Antibody Fv variants against a Methanomicrobiales toxin-antitoxin protein

The target is the cytotoxic translational repressor of a toxin-antitoxin stability system from Methanomicrobiales.

Target sequence: MPYTVIWTEKALKNLKKLPRETAARIVAAVERTRANPLDHLHPLRGSPYFKLRVGNYRVILDLRKKAMIVYVIKVGKRENVYDRI

Starting Fv, with heavy chain (HC) and light chain (LC) each numbered sequentially: VH: QVQLVQSGAEVKKPGASVKVSCKASGYTFDSSYLHWVRQAPGQGLEWMGTILPLFGLANYAQKFQGRVSMTRDTSTSTVYMELSSLRYEDTAVYYCARNGNSSDKEEKRGALLTLDYWGQGTLVTVSS VL: QSVLTQPASVSGSPGQSITISCTGTSSDVGRFDVLSWYQQHPGKAPKLMIYEVNKRASGVSSRFSGSKSGNTASLTISGLQAEDEADYYCFSLAINNLYVFGGGTKLTVL

Structure prediction before any mutation:
Amino acid sequence: MPYTVIWTEKALKNLKKLPRETAARIVAAVERTRANPLDHLHPLRGSPYFKLRVGNYRVILDLRKKAMIVYVIKVGKRENVYDRI
Amino acid sequence: QVQLVQSGAEVKKPGASVKVSCKASGYTFDSSYLHWVRQAPGQGLEWMGTILPLFGLANYAQKFQGRVSMTRDTSTSTVYMELSSLRYEDTAVYYCARNGNSSDKEEKRGALLTLDYWGQGTLVTVSS
Amino acid sequence: QSVLTQPASVSGSPGQSITISCTGTSSDVGRFDVLSWYQQHPGKAPKLMIYEVNKRASGVSSRFSGSKSGNTASLTISGLQAEDEADYYCFSLAINNLYVFGGGTKLTVL
Repeated sequence: MPYTVIWTEKALKNLKKLPRETAARIVAAVERTRANPLDHLHPLRGSPYFKLRVGNYRVILDLRKKAMIVYVIKVGKRENVYDRI
Repeated sequence: QVQLVQSGAEVKKPGASVKVSCKASGYTFDSSYLHWVRQAPGQGLEWMGTILPLFGLANYAQKFQGRVSMTRDTSTSTVYMELSSLRYEDTAVYYCARNGNSSDKEEKRGALLTLDYWGQGTLVTVSS
Repeated sequence: QSVLTQPASVSGSPGQSITISCTGTSSDVGRFDVLSWYQQHPGKAPKLMIYEVNKRASGVSSRFSGSKSGNTASLTISGLQAEDEADYYCFSLAINNLYVFGGGTKLTVL
């Protein structure tokens, strides 16, 4: 029943720029959404994507309900993560 | 020129363990999932598990849970699959395969389950 | 229950079109968004042919196409050639985050 989480190449590049502890916290937060993604993820206005809040960071996700997949698209600070979405 | 080069054939006794390596080159090792797939003689393909090297995060097929371990060494761009408590039915060719990415497409989504490059295979024979 | 069913074998003559099916159970409905097809010649590693149901891998002939309807995905090979004789596997997600291969189909070119 849990969703499969797939990290895109872009999202992985975003994580590699972050301090180790911050990246680990973000990964753990995403993993916790797998059982019930809609309980944790909020729709992003004006797009098909969802967001997850982790402190000052936001994770942008594409939720594929039919396939039960959560694609992690982008990770960044809340003040600039929405650029180019 | 993506390449996946696997370690050589192994002969093991029942109850032993085997560790197969897969050395990757020609792409960004950390950012691509790598899968292990086996094929018993005359049989079909069987998915065993996958690992994301960046974090060492692995997911295993339920059938192998508790017997399989997938690890990586980022300094050598190598993934390892270890299968323990070997049985005769574990005799198979073991493949590593790279999950392709969507680098030629929009960055917003990655291609999933596109095993685009495969290692040459490693024959593991379990025999008394 | 998370089984992808393929016919054990199919055959065709050079120049014909053939279709290989891959059918999931009703519990796998909606999982075929991320389905791929692989060709395997004897003694060789599998080769990716189709990904995401209907997209051809780089370098794969336009004679190969993929489609999906309901719980059944299909690989169609047109203009059948002797080199197409091989085993073909579908691969997809299954329930509980398990990835699964279909049982495989042996294609014989008569």

Every structure and effect on binding here is a computed prediction, not a measurement.

The first variant is HC G110D + LC N96E. In the starting design, our baseline, Gly110 in CDR-H3 grazes target Tyr71 and Asn96 in CDR-L3 grazes target Met1. Predicted affinity class for G110D + N96E: severely compromised. No reliable pose emerges. The added negative charge or lost glycine flexibility may be responsible, but such faint contacts explain little.

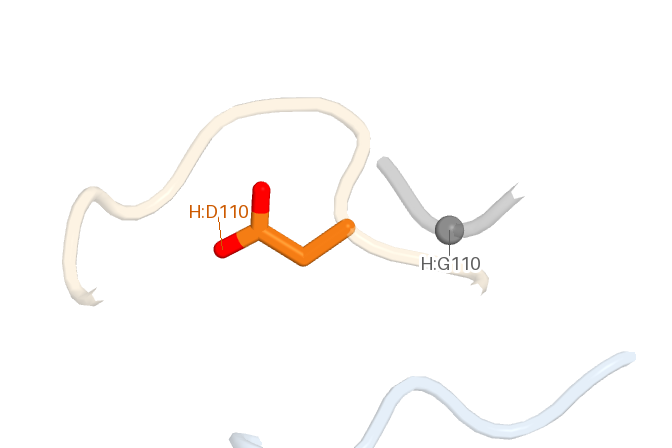
HC G110D, with no target residue near enough to draw; close-ups show old side chains in gray, new ones in orange and target residues in blue. Only one of the repeated predictions is pictured each time, with dashes for its possible hydrogen bonds; the description keeps to bonds found in a majority of the models.

Next is LC D33Q + N96V. Asp33 in CDR-L1 forms a salt bridge with target Arg64, and Asn96 brushes target Met1. Predicted verdict: neutral, and the baseline stays. Gln33 makes no stable contact, while Val96 still brushes Met1. LC Asn97 loses its hydrogen bonds to target Pro2 and Thr4, and LC Leu98 now packs on Thr4. The salt bridge appears dispensable.

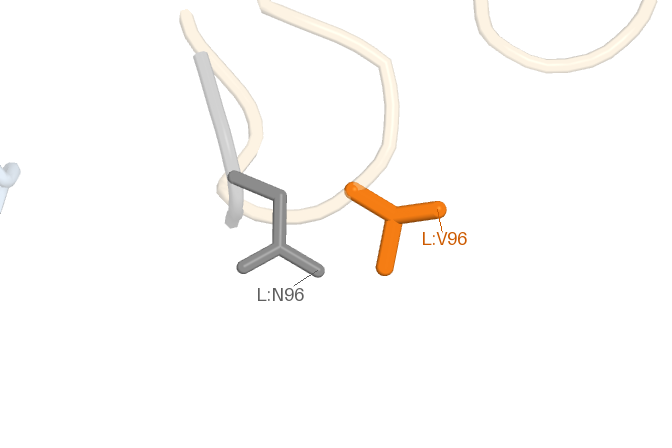
LC N96V, with the old binder overlaid on the new pose and no target residue near enough to draw.

In HC F55W + LC D33Y, Phe55 of CDR-H2 starts against target Leu15 and Val27, and Asp33 is paired with target Arg64. For predicted binding, the combination is harmful, and no dependable pose is found. Since losing the salt bridge was just tolerated, excess bulk at either position is a plausible cause.

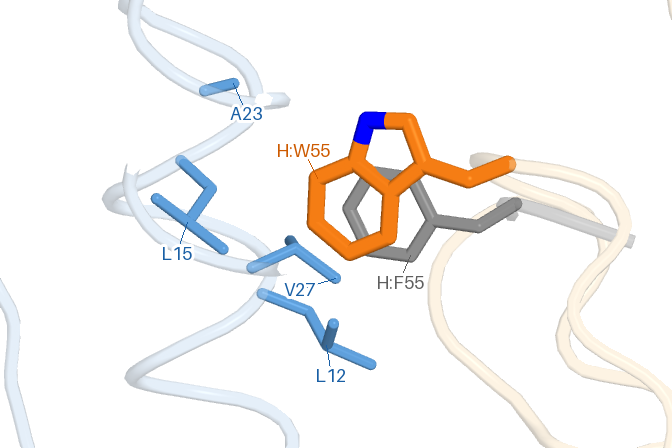
HC F55W beside target Leu12, Leu15, Ala23 and Val27.

HC S31A + L54N alters Ser31 in CDR-H1, which skims target Glu9 and Leu12, and Leu54 in CDR-H2, which packs on target Leu12 and Lys16. Predicted affinity class: essentially unaltered, so the baseline stands. Both new residues only skim Leu12, and HC Asp30 loses its salt bridge to Lys16. These interactions seem to contribute little in this pose.

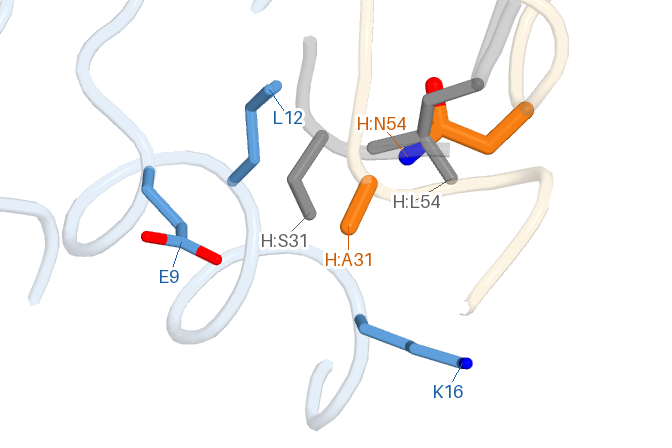
HC S31A + L54N with target Glu9, Leu12 and Lys16.

HC K108A + L112K falls within CDR-H3. Lys108 lightly touches target Thr8 and Tyr49, and Leu112 rests on target Ile6 and Tyr71. Scored K108A + L112K. Predicted verdict: neutral, and neither is kept. Ala108 packs on Tyr49 and hydrogen-bonds to it through the backbone, while Lys112 has no stable partner. LC Asn97 loses its hydrogen bonds, but HC Tyr33 reaches target Trp7 and LC Leu98 covers Ile6, so gains may offset losses.

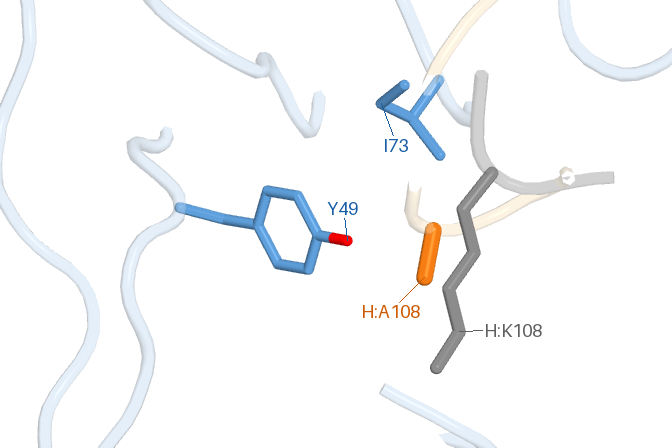
HC K108A near target Tyr49 and Ile73.

HC D30L + N59F replaces Asp30 in CDR-H1, the salt-bridge partner of target Lys16, and Asn59 in CDR-H2, which just reaches target Arg34. For modelled binding, the pair is very harmful, leaving no credible pose. The bridge disappeared harmlessly in S31A + L54N, so the trouble may instead be hydrophobic side chains placed beside charged target residues.

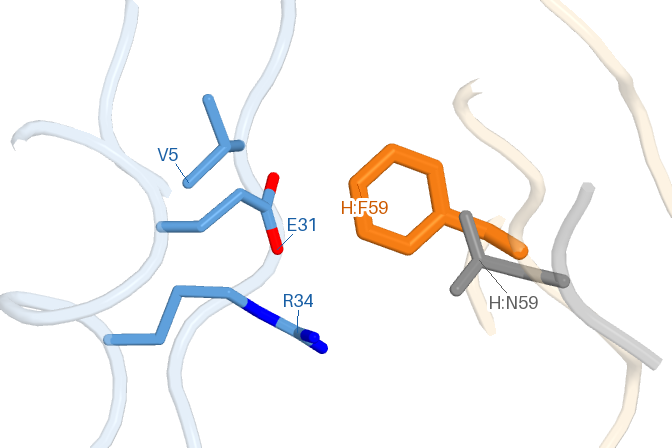
HC N59F with target Val5, Glu31 and Arg34.

Next comes HC L54F + R109Y. Leu54 lies on target Leu12 and Lys16. Arg109 in CDR-H3 forms a salt bridge with target Asp62 but also sits near the like charge of target Arg64. Predicted affinity class: greatly improved, and this variant becomes the baseline.

Phe54 packs on target Leu15 and Lys16. Tyr109 hydrogen-bonds to Asp62 and packs against Asp62, Arg64, Tyr71 and Ile73. Tyrosine plausibly suits this mixed surface because it keeps a polar link, removes the repulsion and lays a ring over nonpolar atoms. The pose shifts: HC Leu112 gains target Thr8, LC Leu93 gains Thr4, and LC Asn96 hydrogen-bonds to Arg34, while LC Asn97 loses its hydrogen bonds. The two substitutions share the credit.

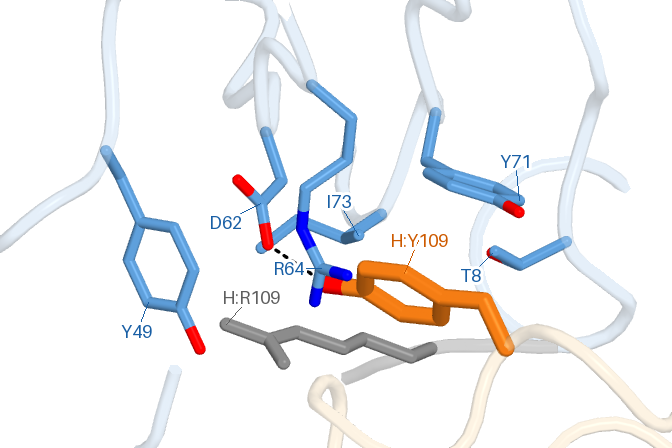
HC R109Y among target Thr8, Tyr49, Asp62, Arg64, Tyr71 and Ile73.

HC Y109N + LC L93F changes that tyrosine along with Leu93 in CDR-L3, which packs on target Thr4 and Ile69. Predicted verdict: a large loss, without a reliable pose. Asparagine is probably too small to cover the surface from Asp62 to Ile73, and phenylalanine may crowd the strands that Leu93 contacts.

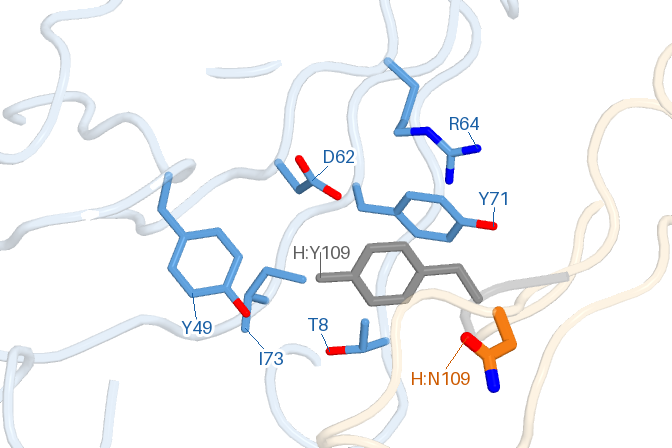
HC Y109N with target Asp62, Arg64, Tyr71 and Ile73.

In HC S31R + Y109T, Ser31 starts against target Glu9 and Tyr109 on its patch around target Asp62. For predicted binding, the variant is very harmful, and again no pose can be trusted. Threonine has a hydroxyl but lacks tyrosine's reach and ring. Arg31 could pair with Glu9, though it might also be repelled by lysines on the same helix.

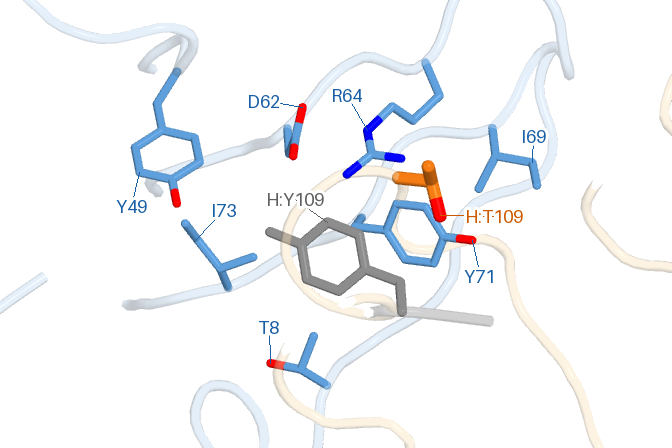
HC Y109T overlaid on the earlier design's pose, near target Asp62, Arg64, Tyr71 and Ile73.

LC G30V + L93N replaces Gly30 in CDR-L1, which grazes target Lys66 and Ala67, and Leu93, which lies on target Thr4 and Ile69. Expected affinity class: compromised. Val30 has no stable contact, and Asn93 only brushes Ala67 and Ile69. The pose shifts, giving HC Ser31 a hydrogen bond to target Lys16 but taking HC Leu112 and Leu113 off Ile6. Reduced hydrophobic packing on the strands is a likely cost.

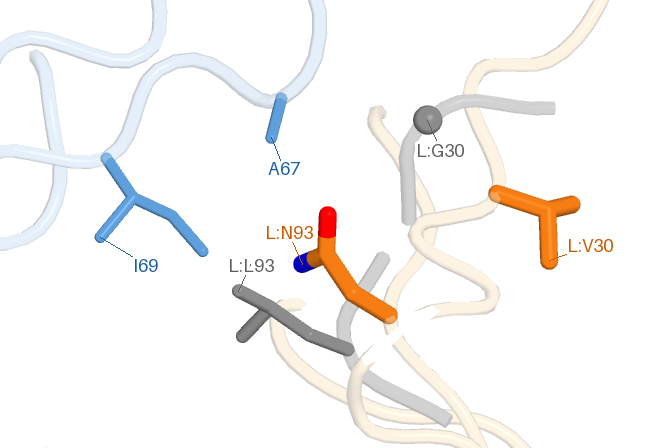
LC G30V + L93N near target Ala67 and Ile69, with the old binder overlaid on the new pose.

HC L52I + LC N96S follows. Leu52 in CDR-H2 packs on target Trp7 and Leu12, while Asn96 now hydrogen-bonds to target Arg34 and, through the backbone, Thr4. Scored L52I + N96S. Predicted verdict: a large loss. The Fv adopts a different pose, with Ile52 on target Tyr49 and Ile73 and Ser96 disengaged. Isoleucine's branching near the backbone may fit the original site poorly, although the lost hydrogen bonds could also matter.

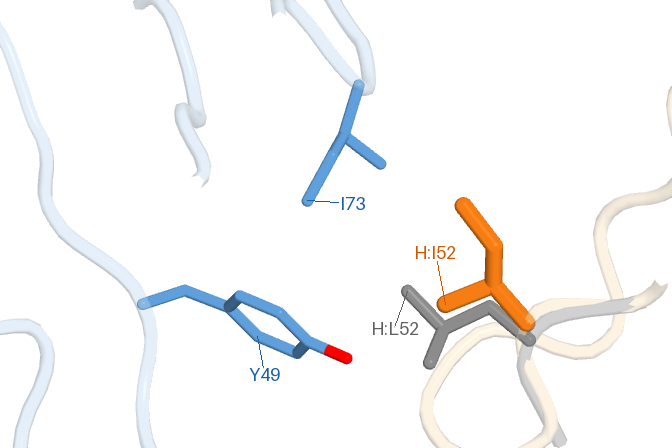
HC L52I near target Tyr49 and Ile73, with the old binder overlaid on the new pose.

HC L52H + LC L93N changes the leucine on target Trp7 and Leu12 and the leucine on target Thr4 and Ile69. For computed binding, this is very harmful. His52 keeps only Leu12, and Asn93 again just brushes Ala67 and Ile69. In the shifted pose, HC Leu112 leaves target Ile6 and Thr8, although LC Leu98 picks up Thr4 and Ile6. Polar side chains seem poorly suited to these largely hydrophobic sites.

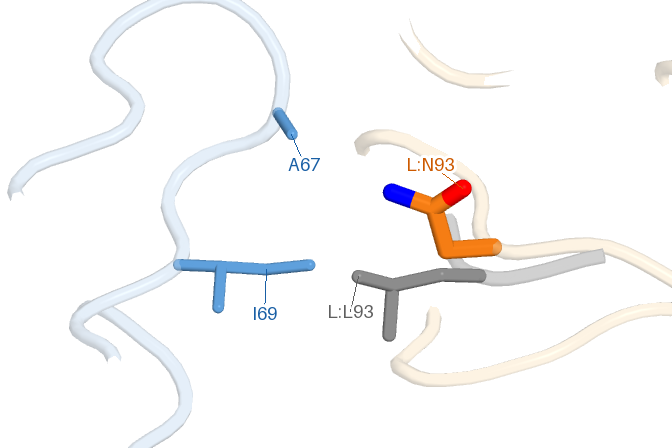
LC L93N near target Ala67 and Ile69, with the old binder overlaid on the new pose.

In HC L52M + L112D, Leu52 begins on target Trp7 and Leu12, and Leu112 on target Ile6 and Thr8. Predicted affinity class: compromised. Met52 preserves both contacts, whereas Asp112 keeps only Thr8 and approaches the negative charge of target Glu9. The pose shifts, and HC Phe55 leaves target Leu15. Lysine at 112 was tolerated in an earlier pair, so repulsion may matter more than the missing leucine.

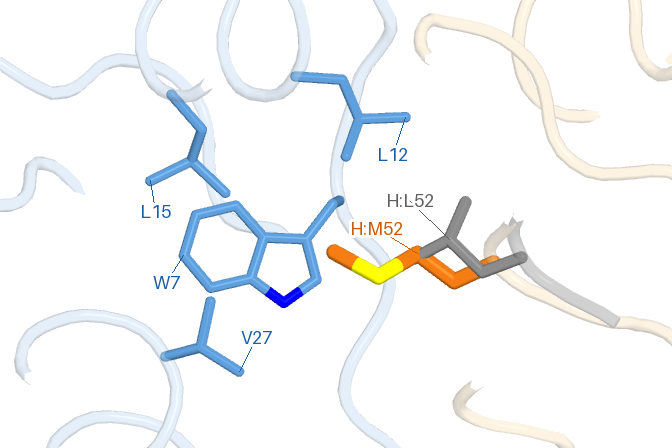
HC L52M with target Trp7, Leu12, Leu15 and Val27.

HC S31T + Y109H revisits Ser31, on target Glu9, and Tyr109, which spans target Asp62, Arg64, Tyr71 and Ile73. Predicted verdict: loss. Thr31 packs on target Leu12. His109 hydrogen-bonds to Asp62 and Arg64 but packs only on Tyr71, and the pose moves, pulling HC Leu113 off target Ile6. The extra hydrogen bonding apparently cannot replace the broader coverage of tyrosine.

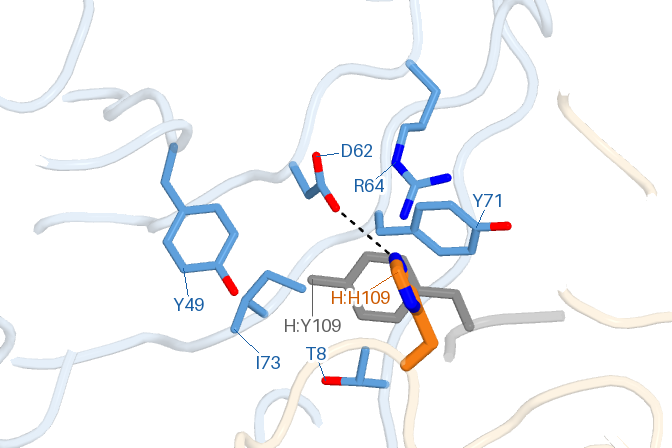
HC Y109H with target Asp62, Arg64, Tyr71 and Ile73.

HC S102N + Y109W pairs Ser102, a CDR-H3 residue with no stable target contact, with the same tyrosine. For predicted binding, the combination is very harmful. Asn102 remains unengaged. Trp109 packs on target Asp62, Arg64, Tyr71 and Ile73 but lacks the hydrogen bond to Asp62. The pose shifts, and contacts with target Thr4, Ile6 and Ile69 are lost. An aromatic ring alone seems insufficient; its size and hydroxyl probably both count.

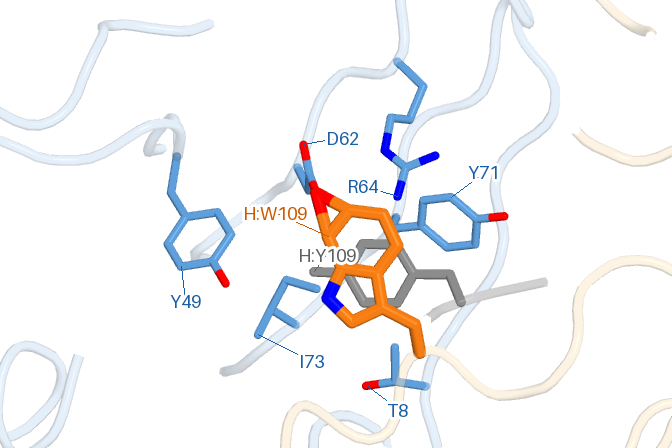
HC Y109W with target Asp62, Arg64, Tyr71 and Ile73.

Next is HC S31Y + F55L. Ser31 touches target Glu9, and Phe55 packs on target Leu15 and Val27. Predicted affinity class: improved, making this the new baseline.

Tyr31 lies along the target helix over Glu9, Leu12 and Lys13, while Leu55 fits against Trp7, Leu12 and Val27. The pose adjusts and HC Leu112 regains target Tyr71. HC Asp30 loses its bridge to Lys16, LC Asn96 its bond to Arg34, and LC Leu93 its contact with Thr4. Broader packing around Leu12 probably outweighs these losses, though neither substitution is tested alone.

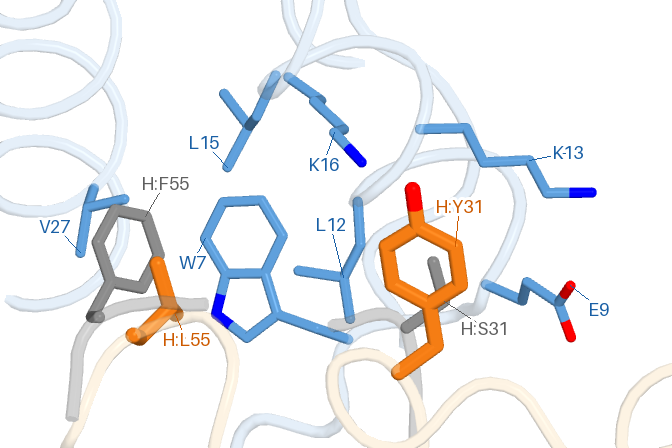
HC S31Y + F55L with target Trp7, Glu9, Leu12, Lys13, Leu15, Lys16 and Val27.

HC S102D + E106P changes two CDR-H3 residues that lack stable target contacts. Scored S102D + E106P. Predicted verdict: neutral, so the baseline is retained. Asp102 stays unengaged and Pro106 only skims target Tyr49, Asp62 and Arg64, consistent with both lying outside the core interface.

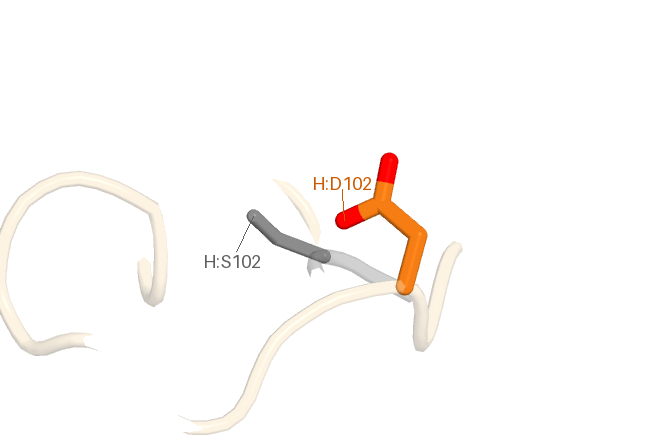
HC S102D, with no target residue near enough to draw.

LC G30V + Y99L replaces Gly30, which grazes target Lys66 and Ala67, and Tyr99 in CDR-L3, which grazes target Ile6. For predicted binding, the pair is very harmful. Neither new residue holds a target contact, and HC Asn59 gains a hydrogen bond to target Arg34. The contacts do not explain so large a drop; a disturbance of LC loop shape is one possibility.

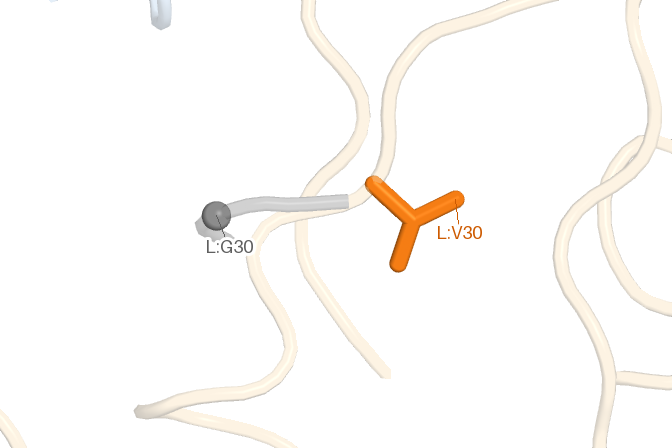
LC G30V, with the old binder overlaid on the new pose and no target residue near enough to draw.

The best design overall carries HC S31Y + L54F + F55L + R109Y. Its modelled interface is confident, and its predicted binding is far better than that of the starting Fv.

Final sequence: VH: QVQLVQSGAEVKKPGASVKVSCKASGYTFDYSYLHWVRQAPGQGLEWMGTILPFLGLANYAQKFQGRVSMTRDTSTSTVYMELSSLRYEDTAVYYCARNGNSSDKEEKYGALLTLDYWGQGTLVTVSS VL: QSVLTQPASVSGSPGQSITISCTGTSSDVGRFDVLSWYQQHPGKAPKLMIYEVNKRASGVSSRFSGSKSGNTASLTISGLQAEDEADYYCFSLAINNLYVFGGGTKLTVL

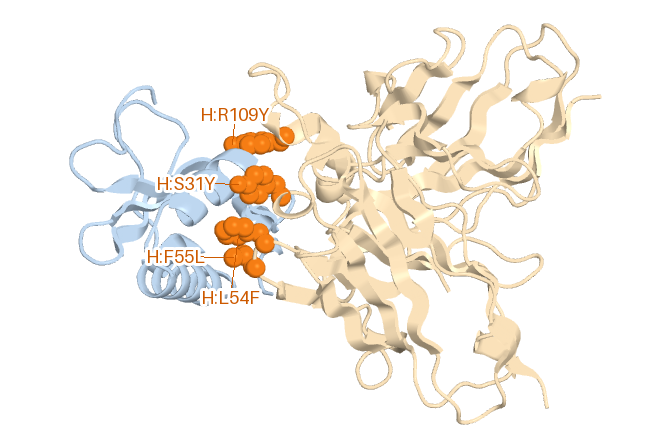
The final complex, with the target in pale blue, the binder in pale orange and side chains that differ from the start as orange spheres.

The predictions favor broad packing on two target regions. Around target Trp7, Leu12, Leu15 and Val27, they prefer leucines at HC 52 and 55, flanked by aromatic rings at HC 31 and 54 that lie along the helix. On the strands, they favor tyrosine at HC 109, which covers target Arg64, Tyr71 and Ile73 while hydrogen-bonding to Asp62. Leucines at HC 112 and 113 and LC 93 and 98 cover target Ile6, Ile69 and Thr4. Hydrogen bonds from HC Tyr33 to the target Trp7 backbone and from HC Lys108 to target Tyr49 complete the fit, while the starting salt bridges to Lys16 and Arg64 appear expendable.

The predictions disfavor every tested replacement of HC Tyr109, HC Leu52 and LC Leu93, as well as tryptophan at HC 55, aspartate at HC 112 near target Glu9, and replacing the glycines at HC 110 and LC 30. Because every variant combines two substitutions, these individual preferences remain inferences.